Biochemist: The target is a tRNA (guanine(46)-N(7))-methyltransferase from Bacteriovoracales, possibly just one domain of it.

Target sequence: MKAFSKPVTASSYISEEDLLKIAGKFSIDTYKRPSLEKEGLKDIFKEKLGGKSVIFDTGCGIGESSYKLAQLHPDKMVLGIDKSVSRIERNNAFKKGLPSNLVLMQADLQDAWPALYELQTQTELNVCKQYILYPNPWPKLKGVKRRWYANPMLSFILGLRCEIEIRSNWQKYLEDFSLVAKHIGTRECSLSEYVPEEYLTPFEKKYHLSSQTLHKLIIDGEK

Starting 64-residue minibinder: DDDDDDDDEEDIEENAESEIEINFDSYKSNGGDDLTFEEYYEKYGVDRLAFLKDQFSNSSFRRQ

A model of the two together, with the target as the first chain:
């Protein structure tokens, strides 16, 4: 182990002024990502998500959280999206016995968020809640634009206008997300310590059992 | 599109090490005052470093 002579958390934090400057530049109208993948996703979502409001589980991994959400909410469709082909295929999503209200798919969130936004605008499809569970925090400032609160997808995340539940072990990540949601999105938020009684993801189990404090941010839905 | 999410080949190890430093900051902020960073690293960080490197190398949006 290299000797760590001092903590370097200052190299991870962004000032409020700089954060709001970055996040304030994003707009659905100016987002430019040509994507046949997005258009293909719209067709699939239209086919598979009809008839019920949608809970969106972003970056669902092997789908454990999506499966649990589908069981807890039989009156909703649950959509789980993960970028990895191998993780989606490891879930027995392709076997009989899946809840009829669960859709697990391999896709890039940078296509799925705009696709859902456009469908919600163009059809009766409605996303009623999003889960952003333990997002990769990209702790170095060089990666700050990969943090969802400072990423072009922010416009679509907030643009779905639903309640958003975000969980993380990094409290400052959620404080920054809350700041952006309040000032850029004009949203009400509540941030609190989260103590799991039932684990929704393997990550929260690992960190809770190793005495790491977990946190939860709720961004209220718009009316 | 090369949208510059600063995907500049930032060292996977550097990201994982930075996250351990953030974890230590959280530990201290939540009343964990008895360990130095080096002691915290030996107790929690060695095994966690390998886990975090794997998380960053998978380009995952969510921690698995």

Where does the binder sit?

Structural biologist: Its two helices and tail gather around the target's Tyr134 to Lys140 loop and nearby Phe203 and Tyr207. Every structure and binding effect here is computed, not measured.

Biochemist: Take Ser18Ala and Asn30Arg in the binder's first helix, with Phe56Tyr in its second. The old residues touch target Pro139, Thr213 and the Trp138 region, respectively. Is predicted binding up, down or flat?

Structural biologist: Up, making this mutant the incumbent, our best so far. Ala18 still touches target Pro139, while Arg30 adds a hydrogen bond to target Thr213 and Tyr56 to the target's Trp138 backbone. Those bonds may help, but no change is isolated.

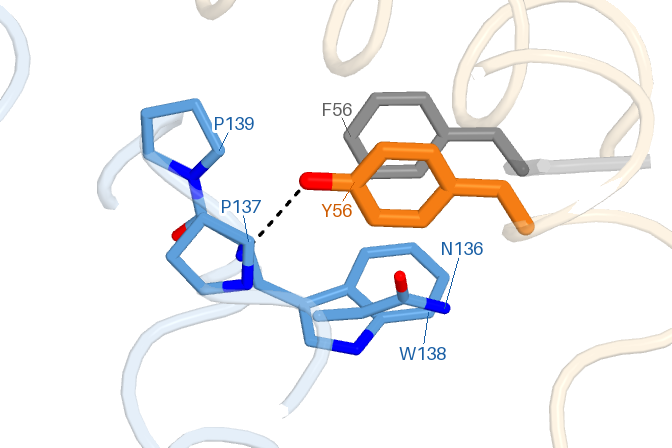
Phe56Tyr, with the old side chain gray, the new one orange, and target Asn136 to Pro139 blue. Each close-up shows one of several predicted models, with close polar atoms joined by dashes; the text follows the consensus of the predictions, so the two can differ.

Biochemist: Next come Asp5Glu, Tyr40Leu and Glu42Asp. Only Tyr40, in the second helix, has a steady contact, a hydrogen bond to target Gln212. True or false: this mutant should outperform the incumbent.

Structural biologist: False; it is predicted to do far worse, with no reliable placement. Leucine cannot make that bond, though the other changes could also matter.

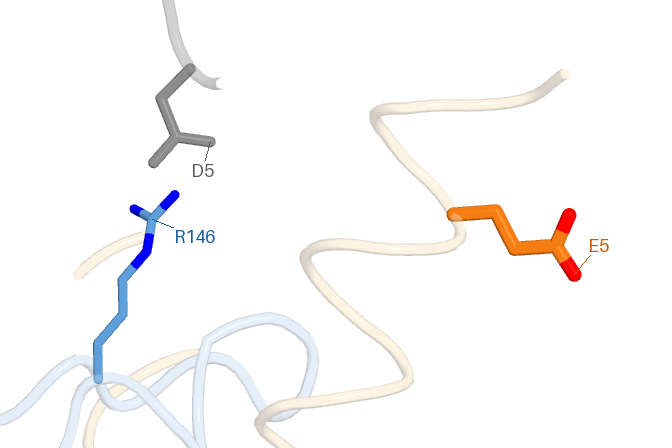
Asp5Glu, overlaid on the earlier pose, with target Arg146.

Biochemist: Arg30 rests against target Thr213 and hydrogen-bonds to it. Which should bind more tightly, Arg30Lys or the incumbent?

Structural biologist: The incumbent, by a wide predicted margin. The mutant finds no convincing fit, suggesting that arginine's reach and branched hydrogen-bonding group matter beyond its charge.

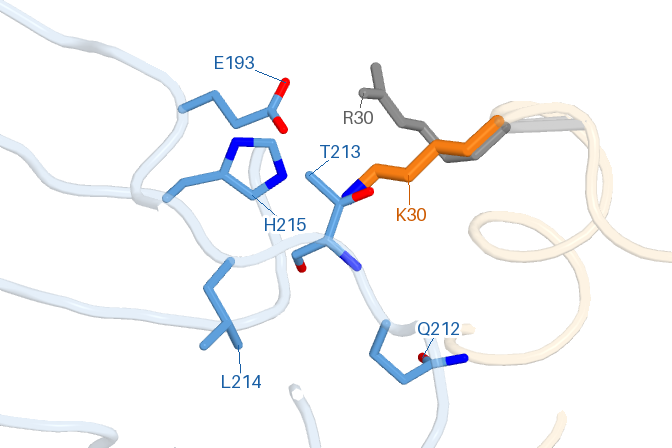
Arg30Lys, overlaid on the earlier pose, with target Gln212 and Thr213.

Biochemist: Asp3, near the binder's N-terminus, grazes target Arg146, and second-helix Gln55 grazes target Asn136. What would you expect Asp3Ser with Gln55Ser to do to binding?

Structural biologist: Probably strengthen it, and both carry forward. Ser3 has no lasting contact, but Ser55 hydrogen-bonds to target Asn136 through backbone and side chain. A shorter residue may fit this loop better, although either change could be responsible.

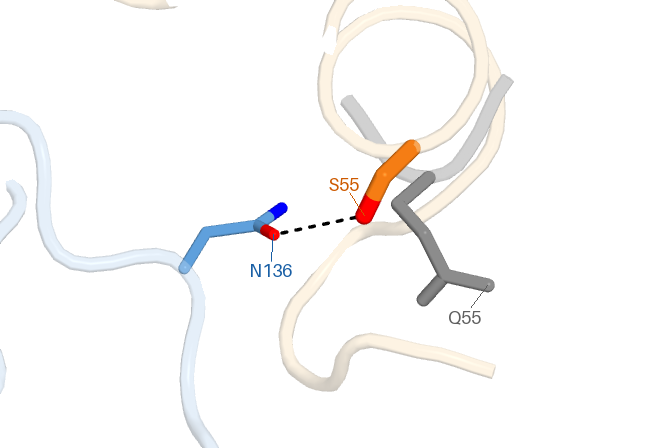
Gln55Ser with target Asn136.

Biochemist: Leu49, in the second helix, has no regular target partner. Might Leu49Phe bind more poorly?

Structural biologist: No, predicted binding is similar, so the incumbent stays. The ring reaches target Met1, apparently to little benefit.

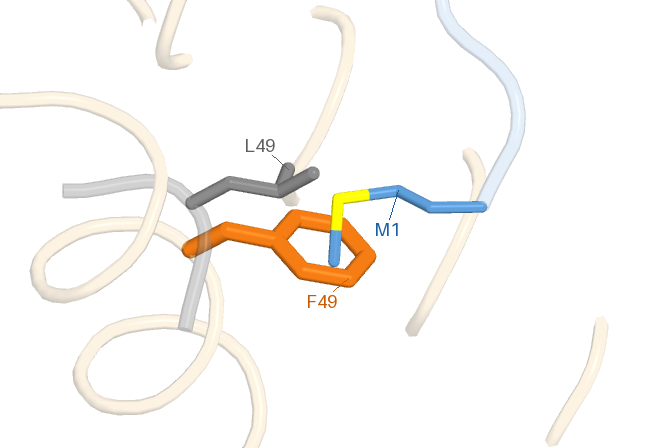
Leu49Phe with target Met1.

Biochemist: Now Glu42Trp with Gln64Met. Glu42 lacks a steady contact, while the tail's Gln64 touches target Arg87 and pairs backbones with target Phe203. Up, down or flat?

Structural biologist: Sharply down in the prediction, with no dependable pose. Both changes replace polar groups with greasy ones, but their effects cannot be separated.

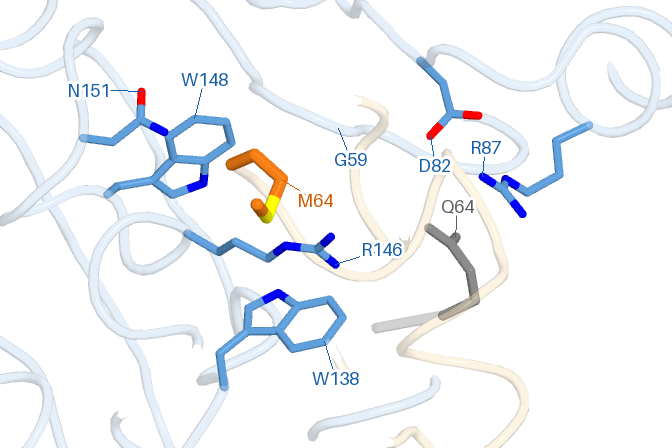
Gln64Met, overlaid on the earlier pose, with target Asp82, Arg87 and Trp148.

Biochemist: The binder's Asp1 has no stable contact. True or false: Asp1Arg should beat the incumbent.

Structural biologist: False; predicted binding is far poorer, and the placement is uncertain. The charge reverses, but the contacts don't explain the result.

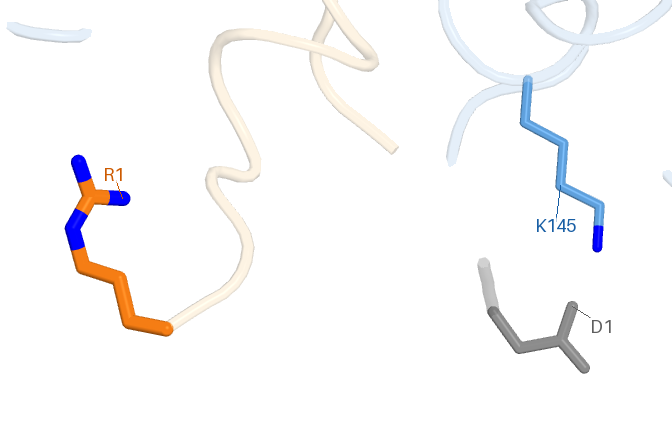
Asp1Arg, overlaid on the earlier pose, with target Lys145.

Biochemist: First-helix Ser26 hydrogen-bonds to the target's Thr213 backbone. Which is predicted to bind more tightly, Ser26Asn or the incumbent?

Structural biologist: The mutant, which takes over. Asn26 keeps that bond, adds another to the target's Asn169 backbone, and nestles against target Gln212 and Thr213. The longer amide probably bridges these loops better.

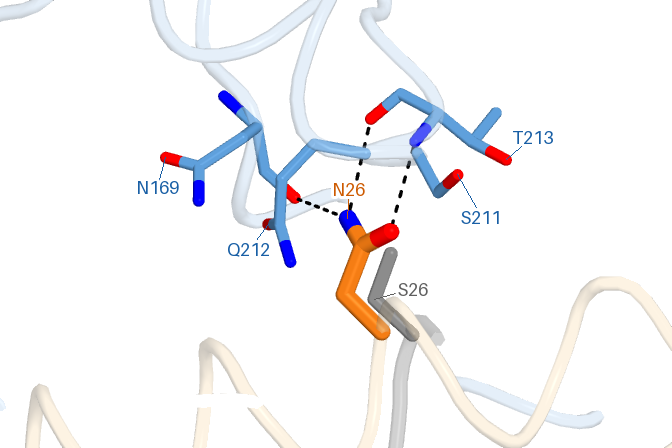
Ser26Asn with target Asn169, Gln212 and Thr213.

Biochemist: The tail's Arg62 forms a salt bridge with target Asp57 and hydrogen bonds with target Thr58, Gly59, Ser65 and Leu133. What do you expect Arg62Ser to do to binding?

Structural biologist: Probably nothing, so Arg62 stays. Ser62 retains only contact with target Gly59, the binder shifts, and its Glu21 meets target Phe4. Perhaps arginine's bonds barely repay the cost of shedding its water.

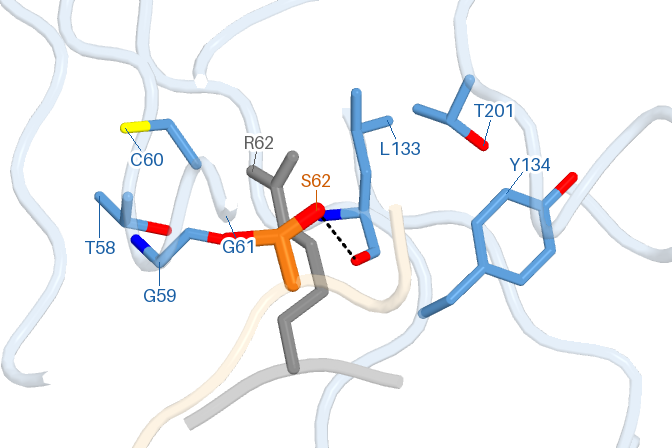
Arg62Ser with target Thr58, Gly59 and Leu133.

Biochemist: First-helix Tyr27 leans on target Ser211. Might Tyr27Phe weaken binding?

Structural biologist: No, it is predicted to bind better and becomes the incumbent. Phe27 keeps that contact, while binder Asp8 gains a salt bridge to target Arg146 and binder Phe61 leaves target Lys83. The hydroxyl seems dispensable, but local contacts don't explain the gain.

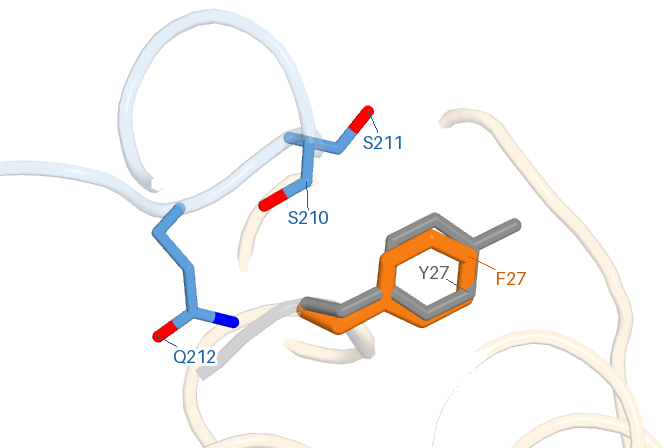
Tyr27Phe with target Ser210 to Gln212.

Biochemist: Consider Asp7Glu, Asn15Asp and Glu38Asp. Only first-helix Asn15 is steadily engaged, lying along target Trp138 to Lys140 and hydrogen-bonding to that lysine's backbone. Up, down or flat?

Structural biologist: Predicted binding is far down. Asp15 keeps those contacts, Glu7 pairs with target Lys83, and Asp38 brushes target Met1. However, the binder shifts, and its Asp8 loses target Arg146. This mutant alone cannot assign the blame.

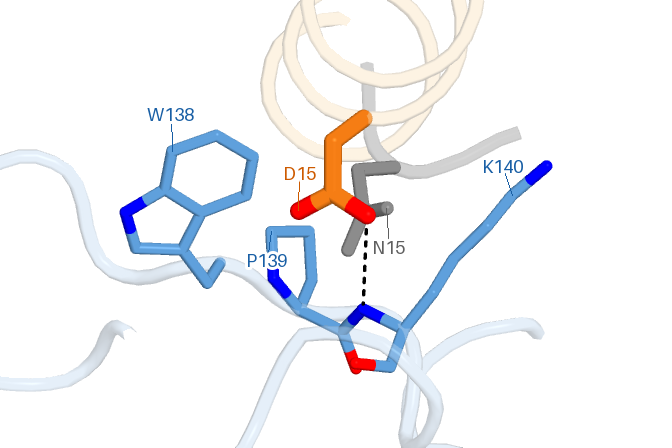
Asn15Asp, within the combined mutant, with target Trp138, Pro139 and Lys140.

Biochemist: Then take Asn15Asp alone, against that same loop. True or false: it should outperform the incumbent.

Structural biologist: False, it too is predicted to be far worse. Local contacts survive, but the binder moves, its Ala18 losing target Pro139 and its Asn23 losing target Tyr207. A negative charge may be poorly tolerated against the loop's rings and backbone.

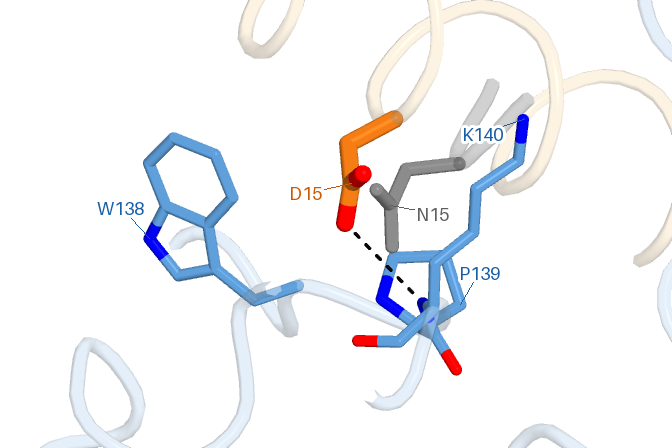
Asn15Asp alone with target Trp138, Pro139 and Lys140.

Biochemist: First-helix Glu19 lies against target Pro137. Between Glu19Thr and the incumbent, which should bind more tightly?

Structural biologist: The prediction favors the incumbent. Thr19 still touches that proline, but the pose shifts. Threonine is shorter and branches near the backbone, which may suit this helix less well.

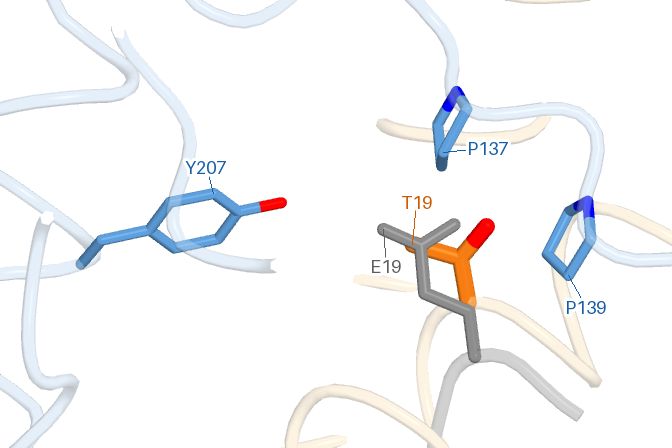
Glu19Thr with target Pro137, Pro139 and Tyr207.

Biochemist: The tail's Phe61 sits against target Leu109 and Trp148. What effect on binding would you expect from Phe61Met?

Structural biologist: Probably a large weakening. Met61 moves to target Pro202, Phe203 and Lys206, and binder Asn15 loses its hydrogen bond in the shifted pose. The flat aromatic ring may anchor the tail better than flexible methionine.

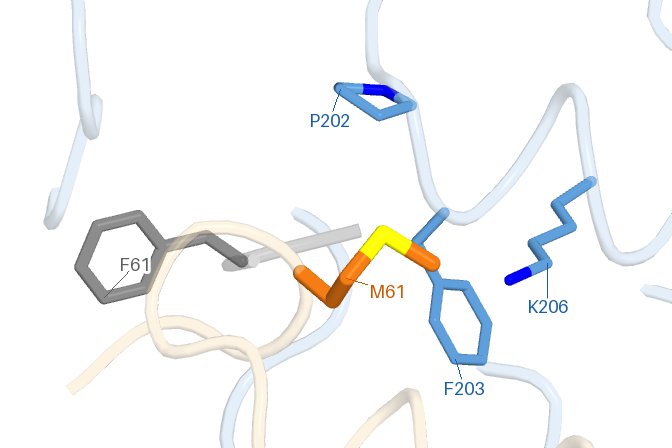
Phe61Met, with the old binder overlaid on the new pose, and target Pro202, Phe203 and Lys206.

Biochemist: First-helix Asn23 hydrogen-bonds to target Tyr207 and Gln212, and Arg62 has its network around target Asp57. Might Asn23Leu with Arg62Met bind more poorly?

Structural biologist: Yes, far poorer binding is expected, with no credible pose. Both side chains lose their polar groups. Since serine is tolerated at binder position 62, I suspect Asn23Leu, but methionine could bring its own problems.

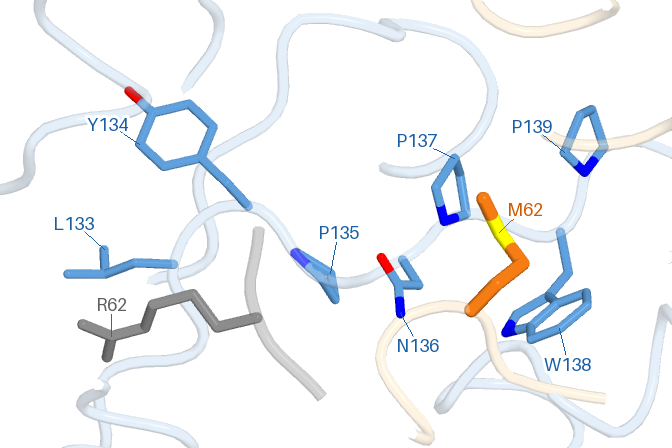
Arg62Met, overlaid on the earlier pose, with target Leu133 to Pro139.

Biochemist: Now Glu19Thr, Glu21Gln and Phe27Tyr, where the old residues touch target Pro137, Val8 and Ser211, respectively. Up, down or flat?

Structural biologist: Flat in the prediction, so the incumbent remains. Thr19 only skims target Pro137 and Pro139, the others keep their partners, and binder Tyr40 gains hydrogen bonds to target Ser210 and Gln212. Thr19 and Tyr27 each fare worse separately, so something in this combination may compensate.

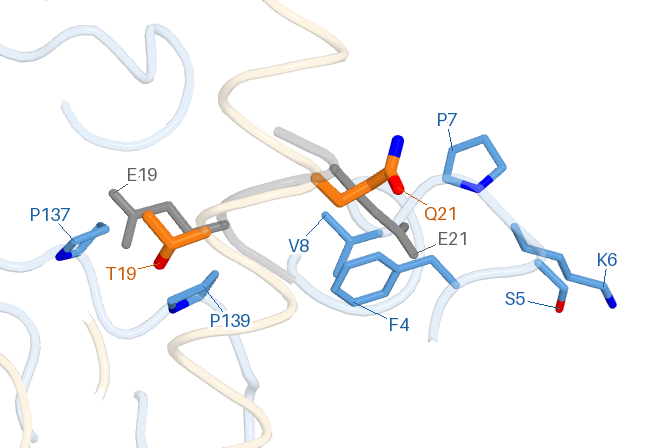
Glu21Gln and Glu19Thr with target Val8, Pro137 and Pro139.

Biochemist: Second-helix Glu38 has no firm contact, and the tail's Ser59 just brushes target Lys83. True or false: Glu38Asp with Ser59Glu should beat the incumbent.

Structural biologist: False; predicted binding is far weaker. Glu59 forms a salt bridge with target Arg87 and touches target Arg90, while Asp38 grazes target Met1, all in a different pose. The new charge pair may come at the expense of a better overall fit, though neither change is isolated.

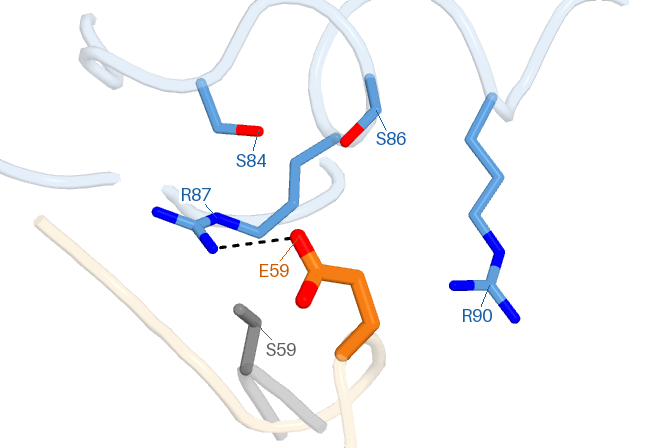
Ser59Glu, with the old binder overlaid on the new pose, and target Arg87 and Arg90.

Biochemist: Which design comes out best overall?

Structural biologist: The one carrying Asp3Ser, Ser18Ala, Ser26Asn, Tyr27Phe, Asn30Arg, Gln55Ser and Phe56Tyr. It is predicted to bind far better than the start, with a confidently modelled interface.

Its sequence: DDSDDDDDEEDIEENAEAEIEINFDNFKSRGGDDLTFEEYYEKYGVDRLAFLKDSYSNSSFRRQ

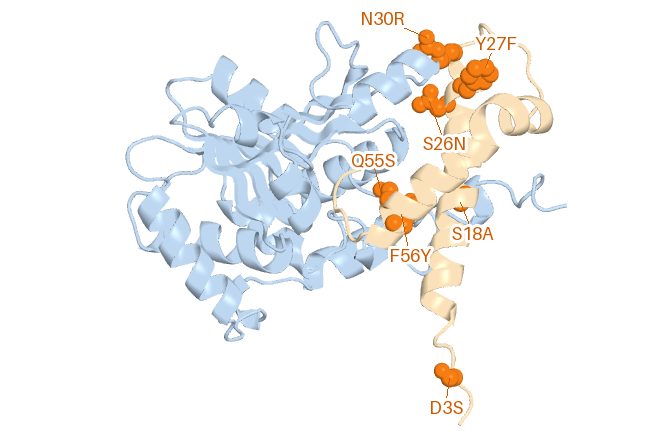
The final complex, with the target pale blue, the binder pale orange, and side chains that differ from the start as orange spheres.

Biochemist: So what does this target want from a binder?

Structural biologist: The predictions favor a first helix that hydrogen-bonds to the target's loop backbones, with neutral asparagine at 15 and 26 and arginine at 30. They also favor Glu19 against target Pro137, Phe27 against target Ser211, and probably Asn23 beside target Tyr207. In the second helix, small, polar Ser55 and aromatic Tyr56 appear to suit the target's Asn136 loop, though neither is tested alone. In the tail, they favor Phe61's ring against target Leu109 and Trp148, whereas Arg62 can give way to serine despite its rich contacts.

They disfavor aspartate at binder position 15, lysine at 30, methionine at 61, arginine at 1, and threonine alone at 19. New salt bridges offer no assurance of a predicted gain when the binder's pose moves with them.